Target, a bacterial class I SAM-dependent methyltransferase: MKPTETGRLYDSIASWWNDQQCQSLAGIHFLDRAIRLCVNQRNALDAGCGSGGRMIAALEKAGFQVTGIDVSQAMIAYARTRHPDSHFMHVEVCAWQPQQQYDAIIAWDSLFHLPYAEQSHVIKKLCNALCGGGVILFTAGGIDGEITGQMCGKEFYYSSLAEEEYLKIMQENGCRCILMDRDQYPEEHVVFIGQKTNMRDTERG

Starting binder, a nanobody (VHH) of 115 residues: QVQLVESGGGLVQAGGSLRLSCAASGFTVSDYYMYWYRQAPGKEREWVAAISRRDGTPEYADSVKGRFTISRDNAKNTVYLQMNSLKPEDTAVYYCYVYRRLDYWGQGTQVTVSA

Folding the sequences together gives this model.
Amino acid sequence: MKPTETGRLYDSIASWWNDQQCQSLAGIHFLDRAIRLCVNQRNALDAGCGSGGRMIAALEKAGFQVTGIDVSQAMIAYARTRHPDSHFMHVEVCAWQPQQQYDAIIAWDSLFHLPYAEQSHVIKKLCNALCGGGVILFTAGGIDGEITGQMCGKEFYYSSLAEEEYLKIMQENGCRCILMDRDQYPEEHVVFIGQKTNMRDTERG
Amino acid sequence: QVQLVESGGGLVQAGGSLRLSCAASGFTVSDYYMYWYRQAPGKEREWVAAISRRDGTPEYADSVKGRFTISRDNAKNTVYLQMNSLKPEDTAVYYCYVYRRLDYWGQGTQVTVSA
Repeated sequence: MKPTETGRLYDSIASWWNDQQCQSLAGIHFLDRAIRLCVNQRNALDAGCGSGGRMIAALEKAGFQVTGIDVSQAMIAYARTRHPDSHFMHVEVCAWQPQQQYDAIIAWDSLFHLPYAEQSHVIKKLCNALCGGGVILFTAGGIDGEITGQMCGKEFYYSSLAEEEYLKIMQENGCRCILMDRDQYPEEHVVFIGQKTNMRDTERG
Repeated sequence: QVQLVESGGGLVQAGGSLRLSCAASGFTVSDYYMYWYRQAPGKEREWVAAISRRDGTPEYADSVKGRFTISRDNAKNTVYLQMNSLKPEDTAVYYCYVYRRLDYWGQGTQVTVSA
């Protein structure tokens, strides 16, 4: 499924999502842990930010200037209303090119909608968009492959790499794994927290 | 099916202690991250403590670190929050929380800390 098709599916449920689902507190503890690990707390990216809410609010409270990206135009419209001090872009992450680096990058329950062929490339892109000492928090299915599933009476596409492949990509792109945990047993849902090395700091010596 | 029942709240003077319990049914607490949240009047719910699945590693919000201890008893399928050195700022409804396909909350237990 192309990212734009996923965006149109989310457009069709955006009102329900904004009223009901965006209030879930799943993952807030992991986000707080990720924020505490950040060397600096200036700029954050929420990749697949949906309608905003809990995660962007926590980032703003910690002092980050937040940029949110999402393929759903309806979700972005809700996010702009909810977070007037943050910046939002209606874009697909596969084609998007970062114009800056970030101290924190969050991709909570967004990357598993990507086409399977794009999984490696997007993780590499996000890791390379981190400042030294920056932190990435993302979730994935953790089992290599593609499936479909039902949500709100609509069929959604999902894909994932194996857990060890995500770890390999992170390590190859300068991110040390801080946490990899299957947090929603029995579901195939894995939380990753990684931290970019401060190689530039050692070179200043 | 999934049910969380908090108990142990009450009125206590500043500097005092309370122990909260969360009895869980419909799932095994050691298979999931288990949380305590609190909500003061007029404020949003905030997480207070978490205990990881399996190995039971605890984690705390800065505002309670060093004063509160989360633990669990797998045989009783129960999660605890030991609250020491209580302050008036700890006054809130305390909720047990788990995410298992959906958010599940207990009914909450009131903790009131008088000056």

The site has two sides. On one, a target loop running from Q23 to G27 leads into a helix bearing H29, F30, D32, R33 and R36. On the other, a strand carrying L179, D181 and R182 continues into a loop from D183 to E187. The nanobody meets this surface with all three CDRs and part of its framework. Residues are numbered sequentially along each chain, with no antibody numbering scheme.

All structures here are models, and every gain, loss or preservation of binding is a computed judgement, not a measurement. Each mutant carries a single change and is compared with the reference, the best design up to that point, which is initially the starting nanobody.

The first mutant, E59D in CDR2, outperforms the reference in silico by a wide margin. The original glutamate hydrogen bonds to target H29 and packs against both H29 and R33. Aspartate keeps the interactions with H29, gives up R33 and forms a salt bridge with target R36. Elsewhere, binder Y33 loses touch with target H29, and binder R53 loses its salt bridge to target D181. The size of the gain despite these losses suggests that the shorter side chain holds its carboxylate in a better position between the histidine and the arginine. E59D is carried forward as the new reference.

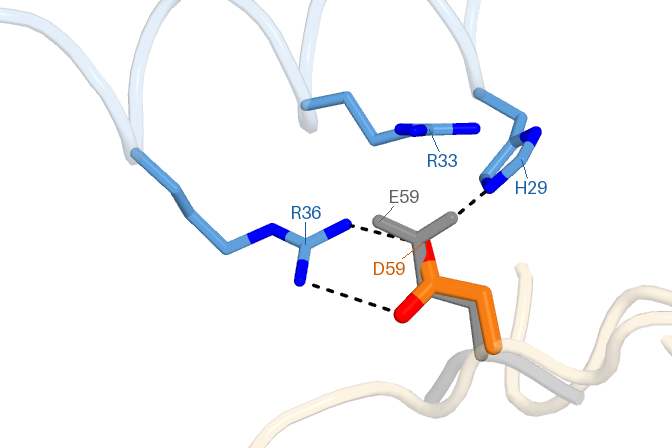
E59D beside target H29, R33 and R36, with the old side chain in gray, the new one in orange and target residues in blue. The close-ups each come from a single predicted structure, whose polar contacts are dashed; the text follows the consensus of the predictions, so the two can differ.

With A50H, also in CDR2, the modelled interface deteriorates sharply. The alanine lies against target H29, whereas the histidine mutant cannot be placed on the target with confidence, so its contacts are unknown. Binder Y35, W47 and D59 also surround H29, and there is probably too little room for a ring in place of a methyl group.

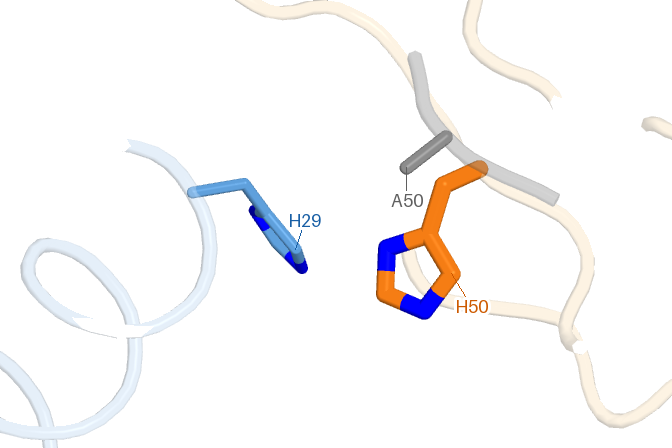
A50H and target H29.

Y33H, in CDR1, scores far below the reference. The tyrosine spans the two sides of the site, packing against target F30, D181 and D183 and hydrogen bonding to D181. Histidine retains that hydrogen bond and the contacts with F30 and D183, but no longer packs against D181. This is a modest difference for so large a penalty, and it may mean that the size and reach of the tyrosine ring matter as much as the bond itself.

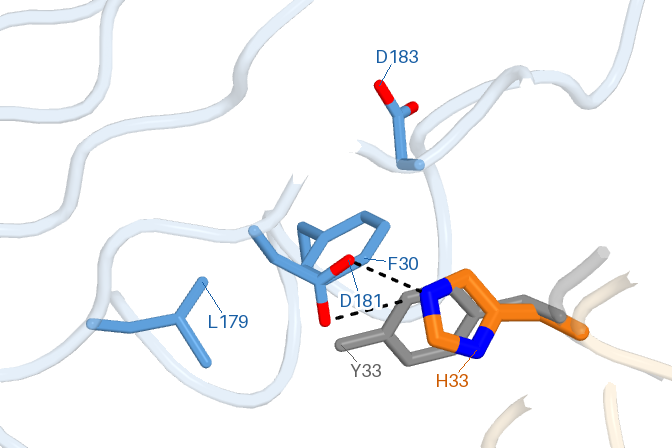
Y33H among target F30, L179, D181 and D183.

The CDR2 change R53H is predicted to be harmless, though it brings no advantage. In the reference, the arginine hydrogen bonds to the backbone of target R182 and packs against R182 and Y185, with its positive charge close to that of R182. Histidine preserves the backbone bond and the packing on R182, loses Y185 and adds a hydrogen bond to target D181. The new bond and the relief of charge repulsion plausibly offset the lost packing. The reference keeps R53.

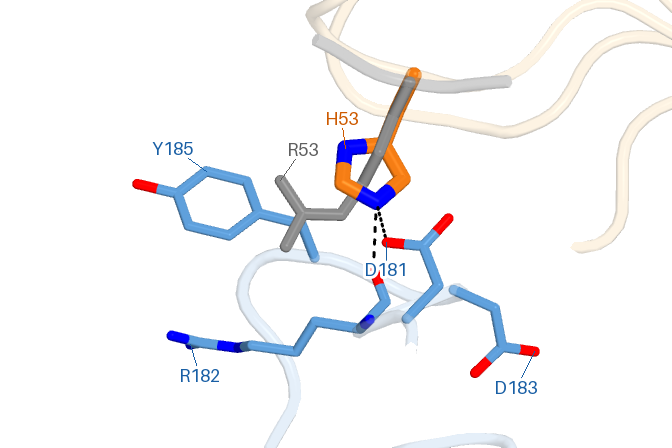
R53H with target D181, R182, D183 and Y185.

Y33R underperforms severely in silico. The tyrosine's contacts with target F30, D181 and D183 give way to a model with no reliable binding arrangement. An arginine might seem well matched to the neighbouring aspartates, but a flexible, charged chain apparently cannot stand in for the flat ring. As with histidine, a capacity for polar bonding is not enough.

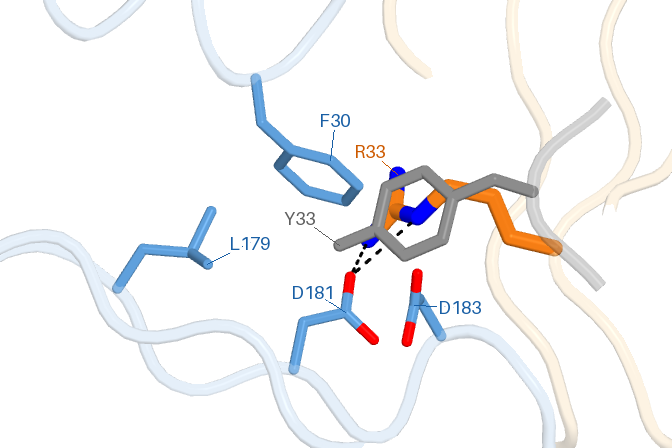
Y33R in relation to target F30, L179, D181 and D183.

R100G, in CDR3, scores clearly above the reference. The arginine has no consistent contact with the target, and the glycine only grazes target Q184, so the benefit seems to be indirect. The adjacent binder Y99 now packs against target D183 and hydrogen bonds to it, while binder R53 recovers its salt bridge to target D181 and leaves Y185. Glycine permits backbone conformations that other residues disfavor, and it may let CDR3 settle more closely on the target loop. The reference now carries both E59D and R100G.

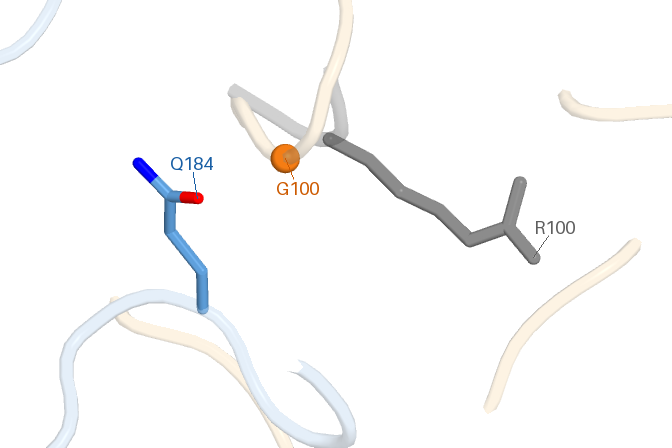
R100G near target Q184.

The CDR1 change Y35N is predicted to be very harmful. The tyrosine packs against target H29, and asparagine replaces this packing with a hydrogen bond to the same residue. Binder D59 loses its own bond to H29, and binder Y32 no longer bonds to or packs against target Y185. New contacts, from binder Y33 to target H29, binder R45 to target L25 and binder D62 to target R36, do not compensate. The pattern suggests that the nanobody shifts when the ring is removed, and that a small polar group is a poor exchange for aromatic bulk here.

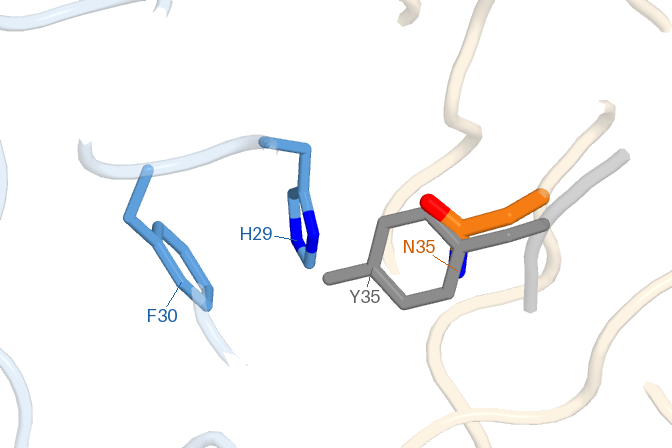
Y35N next to target H29 and F30.

R54G, in CDR2, scores about level with the reference and is not retained. The arginine makes only marginal contact with target Y185, and the glycine has no persistent contact. Binder Y32 also stops packing against Y185, without an evident penalty. The side chain at position 54 appears to contribute little.

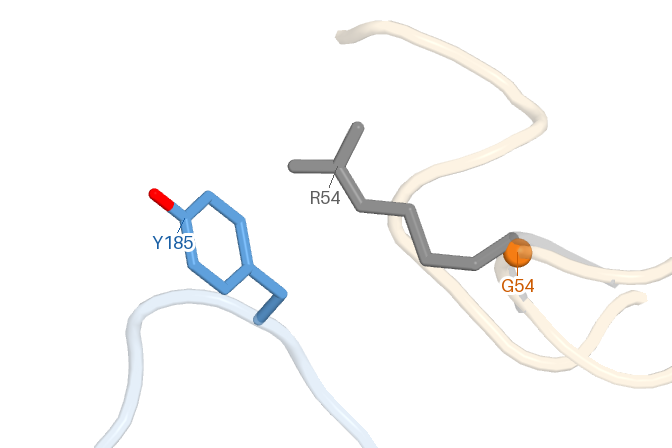
R54G and target Y185.

With S30G, in CDR1, the modelled interface neither improves nor deteriorates appreciably. Neither the serine nor the glycine engages the target in any steady way, which is consistent with a position outside the binding surface. The serine stays in the reference.

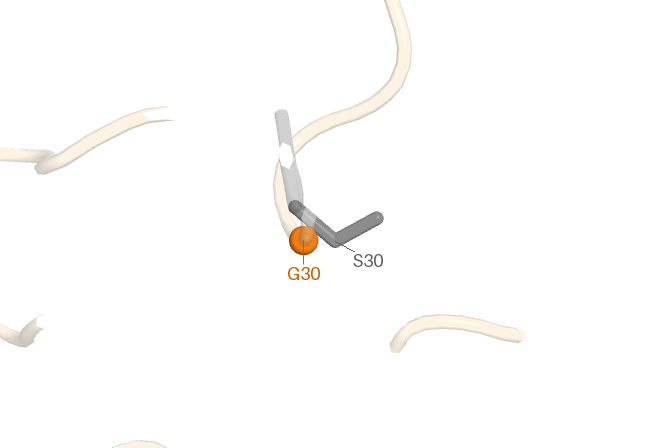
S30G, with no target residue near enough to be drawn.

P58A, in CDR2, likewise performs on a par with the reference in silico. Proline and alanine both lack a lasting contact with the target. Although this residue directly precedes binder D59, the backbone restraint imposed by proline does not seem necessary to position the aspartate. The change is not carried forward.

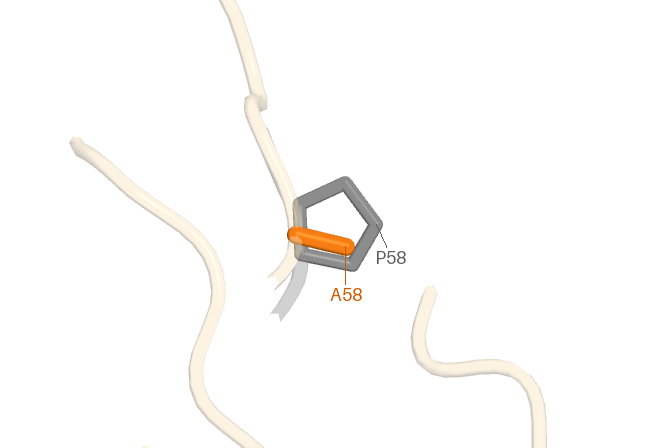
P58A, which has no target residue close enough to show.

The CDR3 mutant Y99H falls far below the reference in silico. The tyrosine packs against target A26, D183 and Q184 and hydrogen bonds to D183. Histidine keeps both interactions with D183 but reaches neither A26 nor Q184. Binder Y97 also loses its packing on target L25, and binder Y32 loses its hold on target Y185. A new hydrogen bond from binder Y35 to target H29 and packing of binder R53 on target Y185 do not make up the difference. The larger ring probably matters because it links the two target loops, so preserving only its hydrogen bond is insufficient.

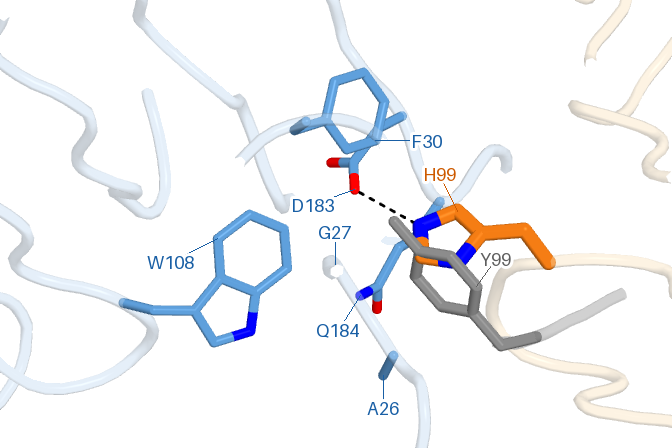
Y99H among target A26, G27, F30, W108, D183 and Q184.

D31A, in CDR1, is predicted to be neutral. Alanine packs against target Y185 as the aspartate does, suggesting that this contact needs no carboxylate. Binder R53 gains packing on Y185 and binder R54 gains a salt bridge to target D181, yet these additions produce no clear benefit. The reference is unchanged.

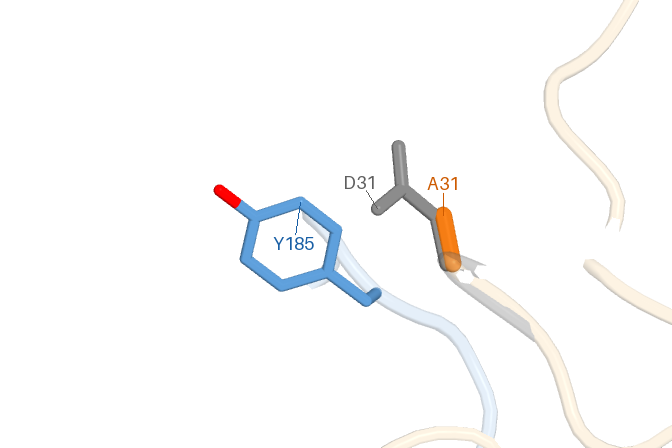
D31A beside target Y185.

Y33L causes a large deterioration of the modelled interface. In place of the tyrosine's packing on target F30, D181 and D183 and its bond to D181, the mutant has no dependable placement on the target. Leucine is hydrophobic, but it is shorter, is not planar and has no hydroxyl. Together with the histidine and arginine mutants, this suggests that the position needs the combination tyrosine offers, a broad ring with a hydrogen-bonding tip.

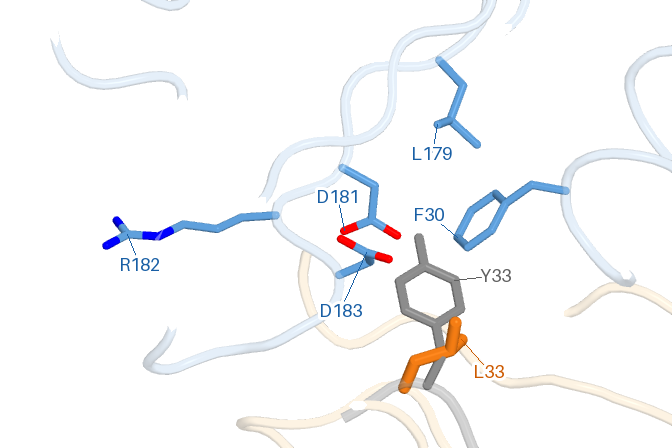
Y33L with target F30, L179, D181, R182 and D183.

R101G, in CDR3, is predicted to be harmful, though less so than the tyrosine replacements. The arginine packs against target E187 and forms a salt bridge with it, whereas glycine merely brushes target Q184. Binder Y99 also loses its packing and hydrogen bond to target D183. Unlike the arginine formerly at position 100, this one has a partner on the target, and the pairing may help to hold CDR3 in place. Consecutive glycines could also leave the loop too mobile.

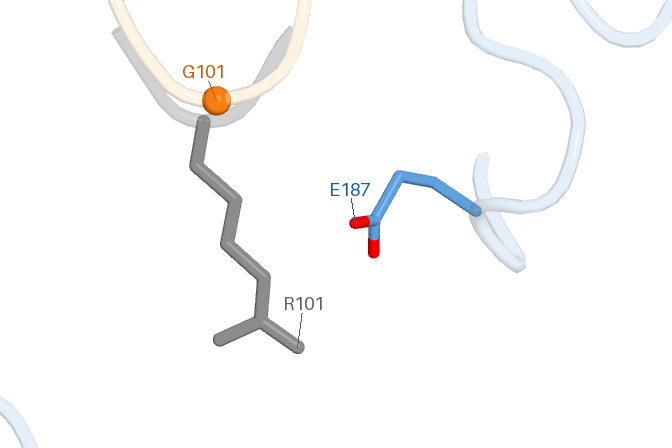
R101G and target E187.

The CDR1 mutant Y32W matches the reference in silico, with no clear difference either way. Tryptophan reproduces both the hydrogen bond to the backbone of target Y185 and the packing against that residue. The larger ring is evidently accommodated but finds no additional partner, and the tyrosine is kept.

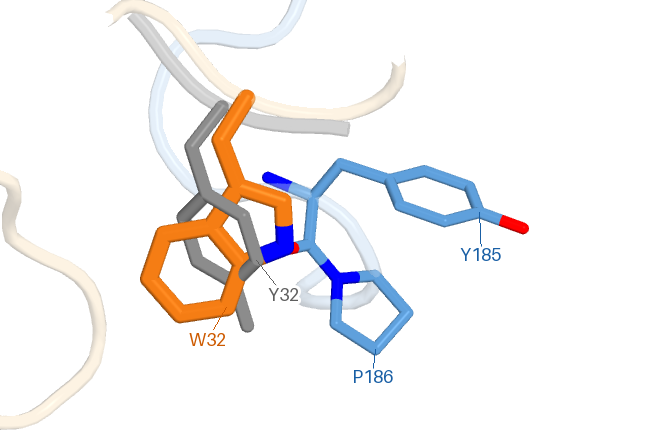
Y32W alongside target Y185 and P186.

D59W scores far below the reference. The aspartate hydrogen bonds to and packs against target H29 and forms a salt bridge with target R36, while the tryptophan mutant yields no trustworthy model of the complex. Loss of the negative charge and crowding against the helix are both plausible causes. Of the three residues examined here, the short acid suits this basic patch best, followed by the longer acid.

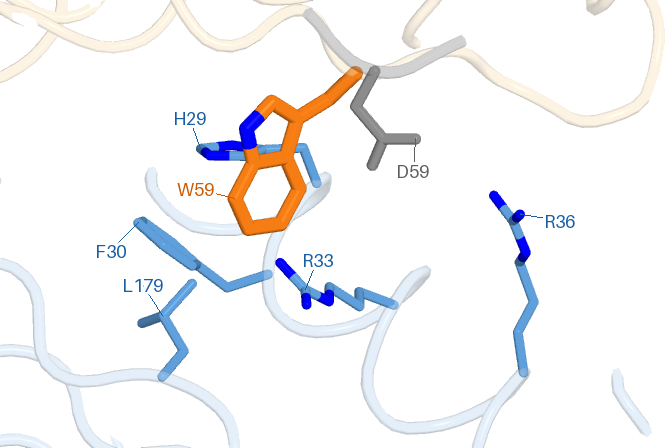
D59W facing target H29, F30, R33, R36 and L179.

The best design overall carries E59D and R100G. It outperforms the starting nanobody in silico by a wide margin, and its interface is predicted with confidence.

Final sequence: QVQLVESGGGLVQAGGSLRLSCAASGFTVSDYYMYWYRQAPGKEREWVAAISRRDGTPDYADSVKGRFTISRDNAKNTVYLQMNSLKPEDTAVYYCYVYGRLDYWGQGTQVTVSA

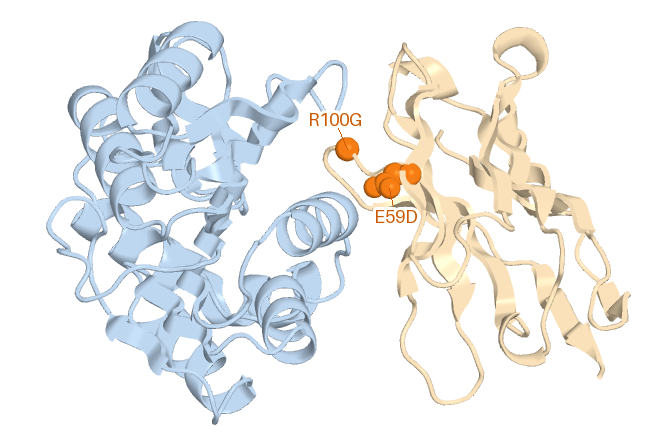
The whole final complex, with the target in pale blue, the binder in pale orange and the side chains that differ from the start as orange spheres.

Against this target, the predictions favor a core of aromatic residues flanked by well-placed charges. At the helix, they favor a short acid at binder position 59 to engage target H29 and R36, with a small residue at 50 and a tyrosine at 35 against H29. Tyrosines at binder positions 33 and 99 span the site, the first from target F30 to D181 and D183, the second from target A26 to D183 and Q184. In CDR3, glycine is preferred to arginine at 100, whereas arginine is preferred at 101, where it pairs with target E187. Binder Y37, Y97, D103 and W105 cover the target's S24 to A26 loop, and binder W47 lies against the helix, but their importance is untested.

The models allow more freedom toward the edge of the interface, accepting tyrosine or tryptophan at binder position 32, arginine or histidine at 53, and smaller residues at 30, 31, 54 and 58. They argue against adding bulk at 50 or 59, removing the arginine at 101, and exchanging the tyrosines at 33, 35 or 99 for smaller or non-aromatic residues, even when the replacement still makes a hydrogen bond.